# Fitting a minibinder to the sheet of Gar1

How does a small protein grip an exposed β-sheet? Backbone groups along the edge need hydrogen-bond partners to replace water, while the side chains on the face, a mixture of aromatic, aliphatic and polar groups, need a complementary cover. That is the problem posed by Gar1, an H/ACA RNA-protein complex protein from Methanosarcinaceae.

Target sequence: MKRLGTVTHLHGQSCFVVKYDVIDSNASLYGMLNSQVIDKSVRPIGKVVTVFGSEKQPYFLVRIYRELKTAQIKNLVKEKVYIK

Starting minibinder, 91 residues: GEQIITITFTKEISEYDDEELFVIKNVKHKVLKDGKVIDEYTFFVVSKSLDDLMDALKVTLLILHAQNGVDVDVDVELISPNELLVKITEL

Predicted structure:
Amino acid sequence: MKRLGTVTHLHGQSCFVVKYDVIDSNASLYGMLNSQVIDKSVRPIGKVVTVFGSEKQPYFLVRIYRELKTAQIKNLVKEKVYIK
Amino acid sequence: GEQIITITFTKEISEYDDEELFVIKNVKHKVLKDGKVIDEYTFFVVSKSLDDLMDALKVTLLILHAQNGVDVDVDVELISPNELLVKITEL
Repeated sequence: MKRLGTVTHLHGQSCFVVKYDVIDSNASLYGMLNSQVIDKSVRPIGKVVTVFGSEKQPYFLVRIYRELKTAQIKNLVKEKVYIK
Repeated sequence: GEQIITITFTKEISEYDDEELFVIKNVKHKVLKDGKVIDEYTFFVVSKSLDDLMDALKVTLLILHAQNGVDVDVDVELISPNELLVKITEL
């Protein structure tokens, strides 16, 4: 289980913005596209659909699975999220 | 103030297949406040879908301006089969 970053906020109705906060210069950010994103309890929450930002501060856009309930979504804001 | 960025893809959007990525790299953007350049930013966006790429363009520009204390409206529009127009308006 590899850390993707921290959810900063909800964008639109269906995406998390995830701030990449891992200091590992060996990470392949583009290789994370289409990866399944999980929470700390290993529950699936969505997929990485976009990598963006700058070299100094990358971000991910995570498409939230439609099965997630609104309470689950709100509880993830400011939380750490991971890739299997 | 108002700034416009035009992004041109090397082929038409309809020509991308399901395996291809939409890639925008090395976009230089100057953050303006009251007509003065206060920062310069080089950014990228890589996505599997155009809609998600357009969302990420909007998000990155909002974040960049907020980090510099500048409130903006960002509009992203497909204006031709291979061109996006990004309009940034200082509020």

All structures and binding effects here are model predictions, so experiments might tell a different story. Each trial is compared with the baseline, the best design so far.

## 1. D55E and A56L

Q: What happens when two neighbours on the binder's helix grow, through D55E and A56L?

A: The pair is expected to reduce affinity sharply. L56 keeps alanine's contacts with target T50 and F52 and adds L61, while binder E55 only grazes target H11 and D52 leaves target V49. Leucine may wedge the helix away from the sheet. The starting design remains the baseline.

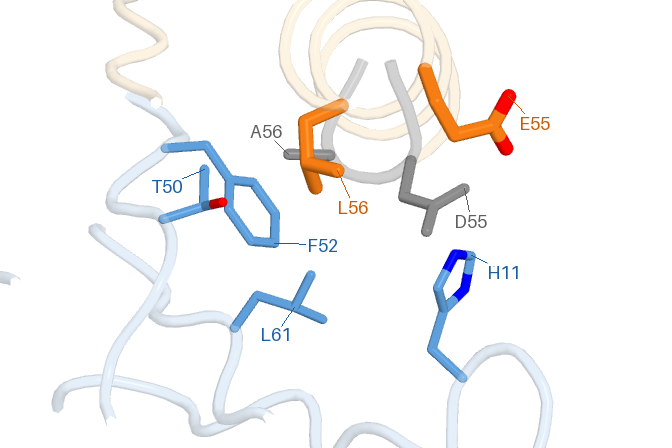
A56L and D55E, with old side chains gray, new ones orange, and target H11, T50, F52 and L61 blue. These views use one predicted model apiece and draw its polar contacts as dashes; the description keeps to bonds found in a majority of the models.

## 2. F44L and D55E

Q: How does D55E fare alongside F44L, in the binder's fourth strand?

A: This variant is a poorer predicted binder. L44 retains the backbone hydrogen bond to target G53 but loses the ring's packing across V51, F52, G53 and S54. Binder E55 gains a hydrogen bond to target H11, which apparently cannot make up for the missing aromatic surface.

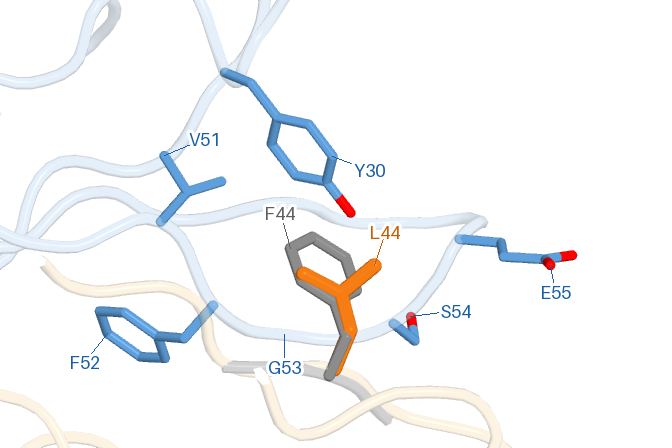
F44L beside target V51, F52, G53 and S54.

## 3. F44V and A56L

Q: What if F44V shrinks the strand residue while A56L enlarges the helix residue?

A: The combination is predicted to be strongly deleterious. The binder shifts: V44 now pairs with target V51 instead of G53, L56 meets target V49, and S47 loses its hydrogen bonds to target V49 and T50. Either mutation could be driving the rearrangement.

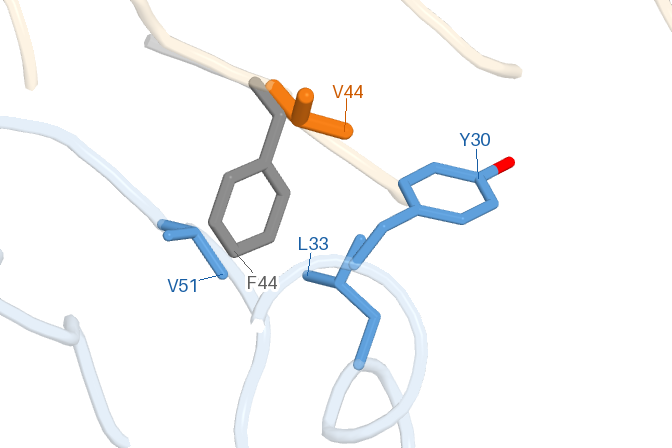
F44V near target Y30, L33 and V51, with the old binder laid onto the new pose.

## 4. F44L and D52P

Q: What comes of combining F44L with D52P in the helix?

A: Together they are predicted to impair binding severely. L44 again holds only its backbone bond. P52 still rests against target V49 and gains a backbone hydrogen bond to T50, but cannot keep aspartate's salt bridge with target R63. That loss may explain the steeper fall than in trial 2.

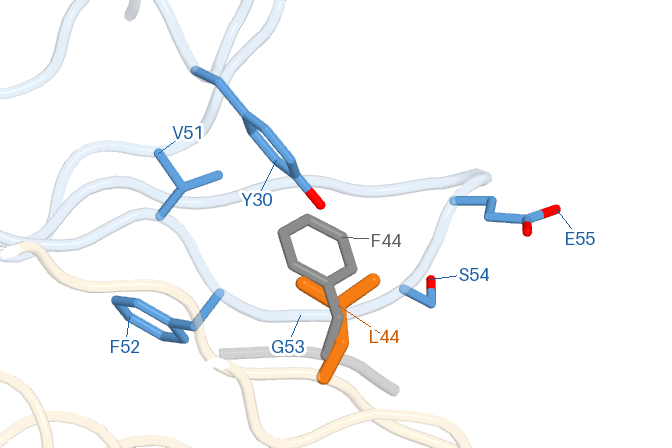
F44L against the target stretch from V51 to E55, with Y30 nearby.

## 5. V45S and V59L

Q: What do V45S in the strand and V59L in the helix do?

A: They are predicted to be neutral, and the baseline stands. S45 still lies against target F52, and L59 reaches the same H11, V17 and F52 as valine. Binder Y16 picks up target G31. With its partners preserved, neither valine seems uniquely required.

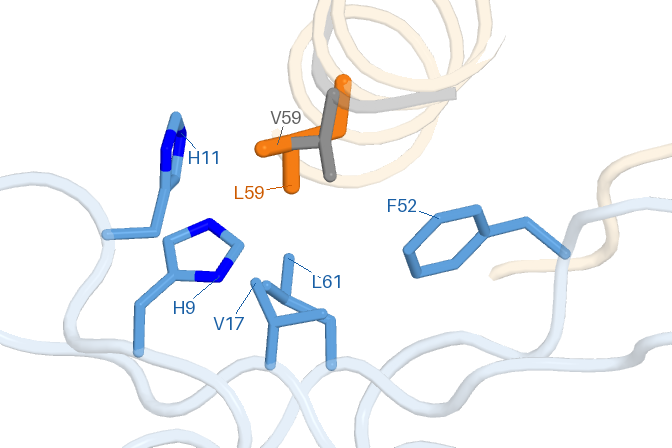
V59L among target H9, H11, V17, F52 and L61.

## 6. D18G and V59A

Q: And if two side chains are trimmed, with D18G and V59A?

A: This is expected to enhance affinity, and both mutations enter the baseline. Binder position 18 has no lasting target contact either way. A59 keeps target H11 but lets go of V17 and F52, while binder Y16 gains a hydrogen bond to target S28 and packing with S28 and Y30. A smaller side chain may let the binder settle differently, though D18G could contribute indirectly.

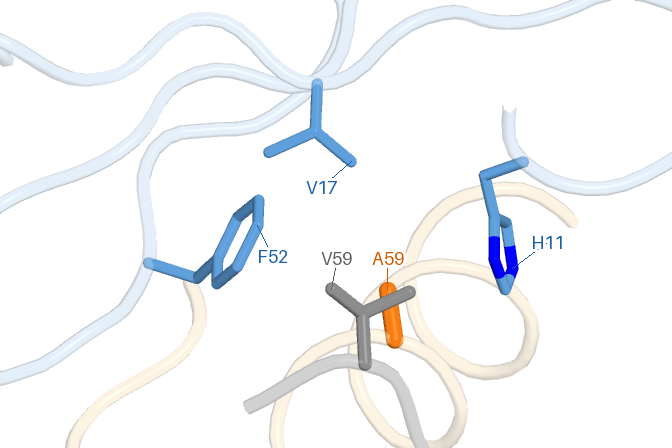
V59A facing target H11, V17 and F52.

## 7. F43S and I63T

Q: How does the interface respond to two hydroxyl groups, from F43S and I63T?

A: The result is a much poorer predicted binder. In the baseline, I63 covers target H9, F52 and Y59; threonine reaches only Y59. A short, polar residue may suit this aromatic patch badly. Binder position 43 hardly meets the target, so any cost there might arise within the binder's fold.

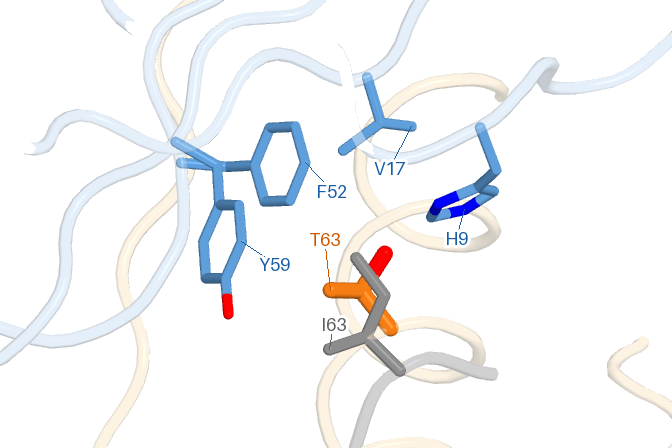
I63T beside target H9, V17, F52 and Y59.

## 8. Y16R and I63L

Q: What about Y16R in a binder loop, together with I63L?

A: Predicted affinity is essentially unchanged, and neither is kept. R16 gives up target S28 and Y30, retaining G31. L63 touches only target Y59, just as threonine does, so the lost H9 and F52 contacts cannot alone explain trial 7. Leucine's greater hydrophobic bulk may matter.

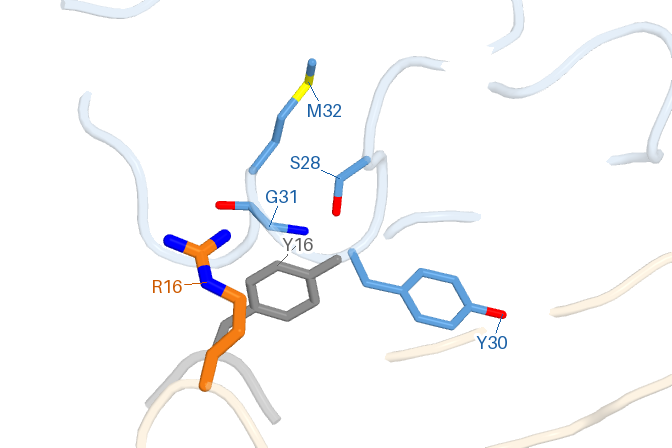
Y16R near target S28, Y30, G31 and M32.

## 9. V45T and L62K

Q: What follows when V45T and L62K make two hydrophobic positions more polar?

A: The pair is predicted to be deleterious. T45 keeps target F52, while K62 loses a faint contact with target H11. Binder K58 also leaves H11, and K48 loses its backbone bond to target V49. These modest changes do not single out a cause.

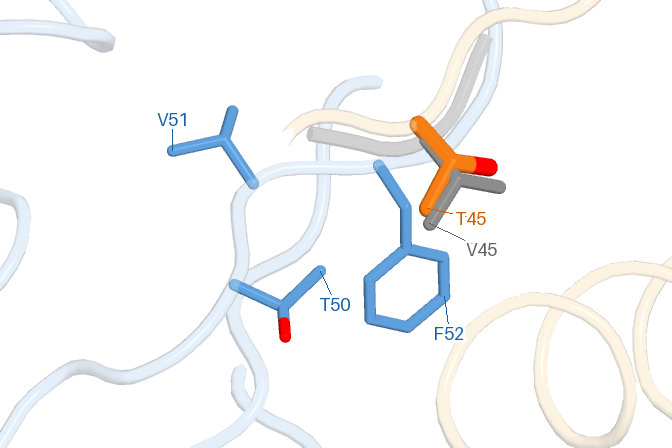
V45T alongside target T50, V51 and F52.

## 10. Y41V and D55E

Q: How does D55E behave when its partner is Y41V?

A: This variant is a better predicted binder and becomes the baseline. Binder E55 keeps both of aspartate's hydrogen bonds to target H11 but drops its salt bridge with R63. V41 just brushes target S54, whereas tyrosine has no stable contact. The contacts do not explain the gain, and neither mutation can claim it alone.

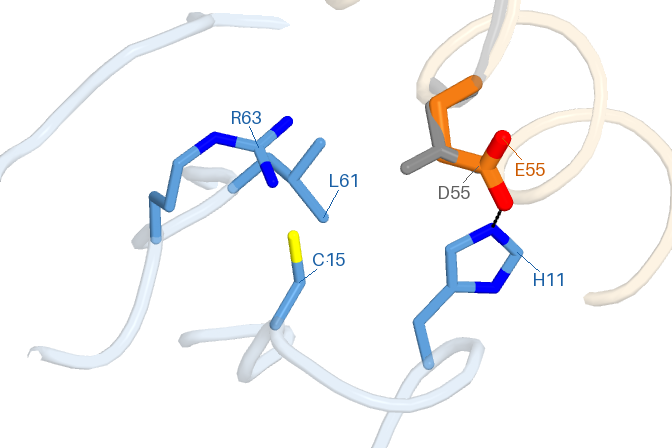
D55E near target H11, C15, L61 and R63.

## 11. K25R and T42I

Q: What is the effect of K25R in a loop and T42I in the strand?

A: It is predicted to be neutral, so the baseline stays. R25 turns a glancing contact with target Y30 into a hydrogen bond, and I42 skims target G53 and S54 as threonine does. A peripheral hydrogen bond may earn little because water competes for it.

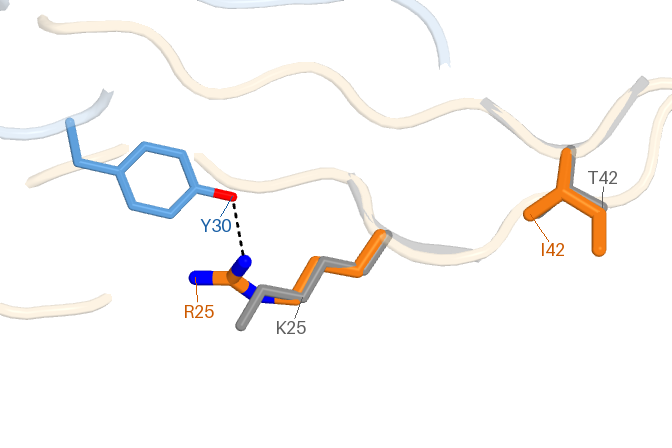
T42I and K25R, shown with target Y30.

## 12. Y16Q and F44Y

Q: Suppose Y16Q removes one tyrosine and F44Y introduces another?

A: Affinity is expected to stay about the same, and neither is adopted. Y44 reproduces phenylalanine's packing from target V51 to S54 and its backbone bond to G53. Set against leucine and valine, this suggests that the ring is what counts. Q16 loses target Y30 with no evident penalty.

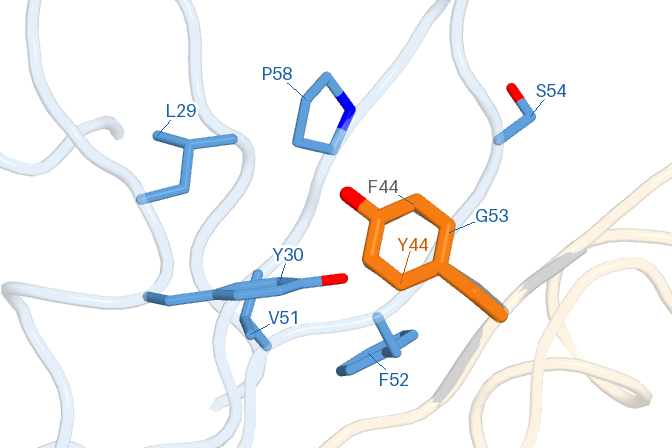
F44Y beside target Y30, V51, F52, G53 and S54.

## 13. Y16F and S47H

Q: Where do Y16F and the strand mutation S47H lead?

A: They are expected to reduce affinity greatly. H47 preserves serine's hydrogen bonds to target V49 and T50, but its neighbours suffer: K48 loses its backbone bond to V49, and D52 loses both V49 and the salt bridge to target R63. Histidine may crowd this junction. Meanwhile, F16 leaves target Y30 and scarcely reaches G31.

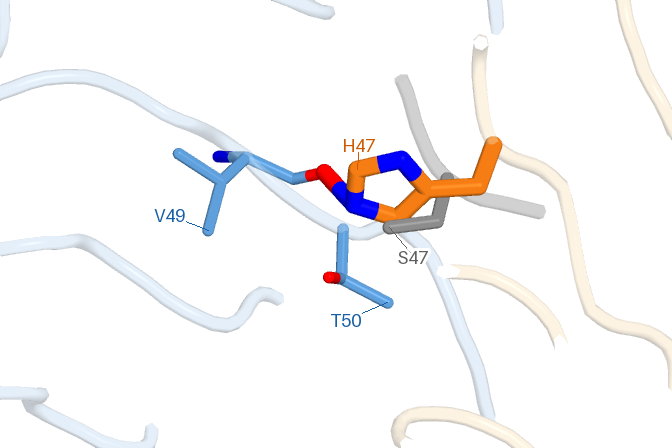
S47H next to target V49 and T50.

## 14. S47N and E55L

Q: How do S47N and E55L compare with the baseline?

A: They are predicted to impair binding. N47 holds target T50, but both it and binder K48 lose their hydrogen bonds to the backbone of target V49. L55 trades one hydrogen bond to target H11 for packing on H11 and L61. The loosened strand is a plausible cause, though the two effects are not separated.

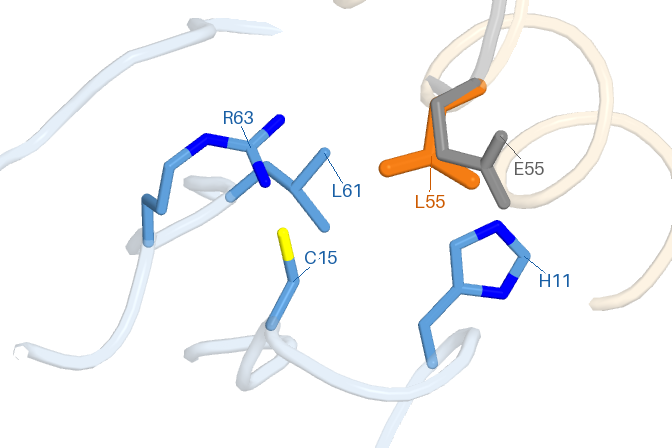
E55L among target H11, C15, L61 and R63.

## 15. E55G and I63V

Q: What if E55G and I63V shorten two helix side chains?

A: That gives a poorer predicted binder. G55 keeps only the backbone hydrogen bond to target H11, and V63 retains target Y59 without H9 or F52. Thinner coverage at both positions, or glycine's flexibility, may be responsible.

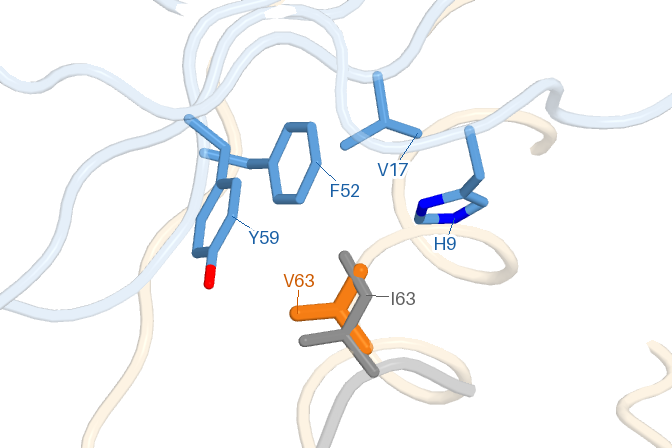
I63V facing target H9, V17, F52 and Y59.

## 16. E55L and A56G

Q: What happens when E55L is paired with its neighbour A56G?

A: The pair is predicted to be beneficial, and both join the baseline. L55 lies against target H11 and L61, while G56 only grazes T50, F52 and L61. Binder F44 gains target Y30 and D52 gains a backbone bond to target T50, although S47 and K48 each lose a hydrogen bond. Removing a methyl group may let the helix sit closer. Leucine makes the same contacts in trial 14, so the accompanying mutation seems to matter.

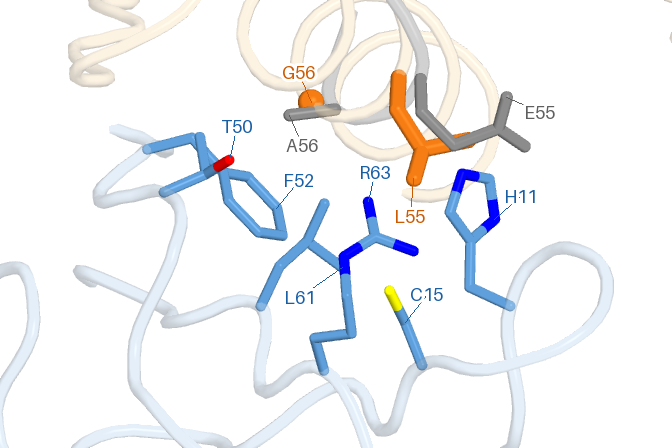
E55L and A56G with target H11, T50, F52 and L61.

## 17. G56I and I63W

Q: How does the helix respond to the added bulk of G56I and I63W?

A: These mutations are predicted to be highly deleterious. I56 presses on target F52 and L61, but binder D52 loses target V49 and T50, and W63 has no sustained target contact. The result echoes both A56L trials and suggests little room at position 56, though tryptophan may also fit badly.

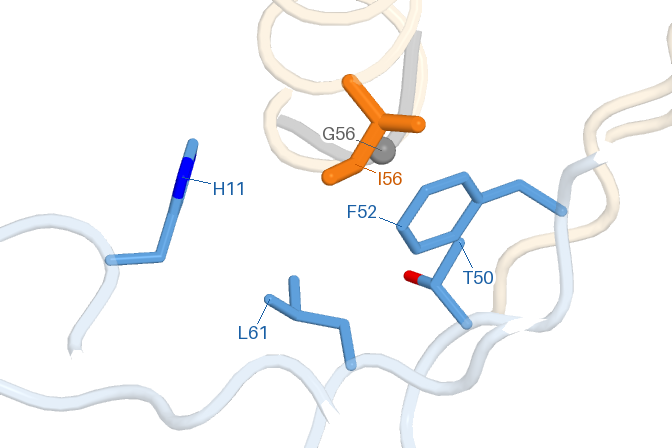
G56I opposite target H11, T50, F52 and L61.

## 18. I63M and S80E

Q: What do I63M and S80E, in the binder's fifth strand, bring?

A: No real change in affinity is expected, and the baseline holds. Flexible, hydrophobic methionine covers target H9, F52 and Y59 as isoleucine does, which probably explains the tolerance. Binder position 80 stays clear of the target with either residue.

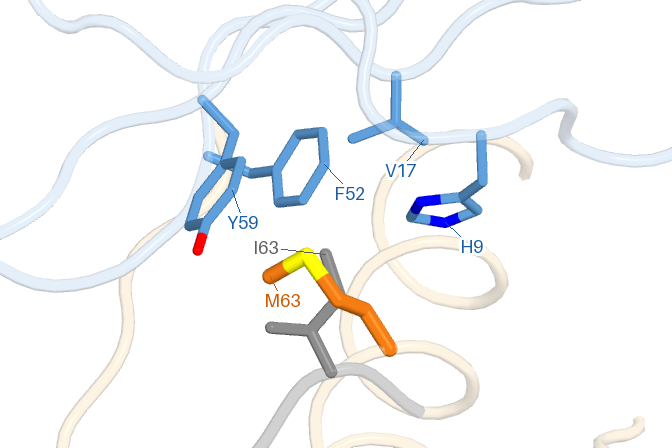
I63M against target H9, V17, F52 and Y59.

## 19. S47F and I63V

Q: What results from S47F together with I63V?

A: The variant is a far poorer predicted binder and is set aside. F47 abandons target V49 and T50 and merely brushes L33. V63 loses target H9, and binder Y16 leaves target S28 and Y30. As with histidine, a ring at position 47 seems too large for serine's place.

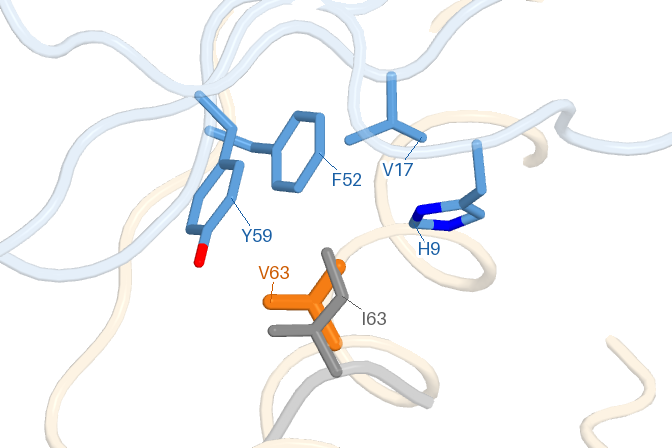
I63V near target H9, V17, F52 and Y59.

## What Gar1 asks of a binder

The best design is that of trial 16, a far better predicted binder than the start, from which it differs by D18G, Y41V, D55L, A56G and V59A.

Final sequence: GEQIITITFTKEISEYDGEELFVIKNVKHKVLKDGKVIDEVTFFVVSKSLDDLMLGLKATLLILHAQNGVDVDVDVELISPNELLVKITEL

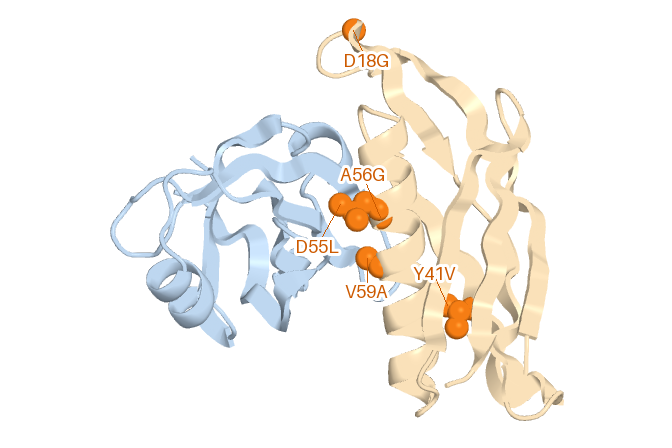
The final complex, with the target pale blue, the binder pale orange, and side chains that differ from the start as orange spheres.

Because mutations come in pairs, preferences at single positions remain inferences. The predictions favor a binder strand whose positions 44 and 46 pair with the backbone of target G53 and V51. They favor phenylalanine or tyrosine at 44, and a small serine at 47 beside target V49 and T50.

On the binder's helix, they favor aspartate at 52 opposite target R63, and glycine or alanine at 56. Position 55 can meet target H11 with hydrogen bonds or, as in the best design, with leucine packing that extends to L61. Alanine suffices at 59, and position 63 suits isoleucine, leucine or methionine against target Y59. Binder loop positions 16 and 25 appear more forgiving.

The predictions argue against losing the ring at 44, enlarging 47, putting proline at 52 or bulk at 56, and using threonine, valine or tryptophan at 63. At this site they favor a close fit of strand and helix, with small residues where space appears tight and larger hydrophobic ones around them.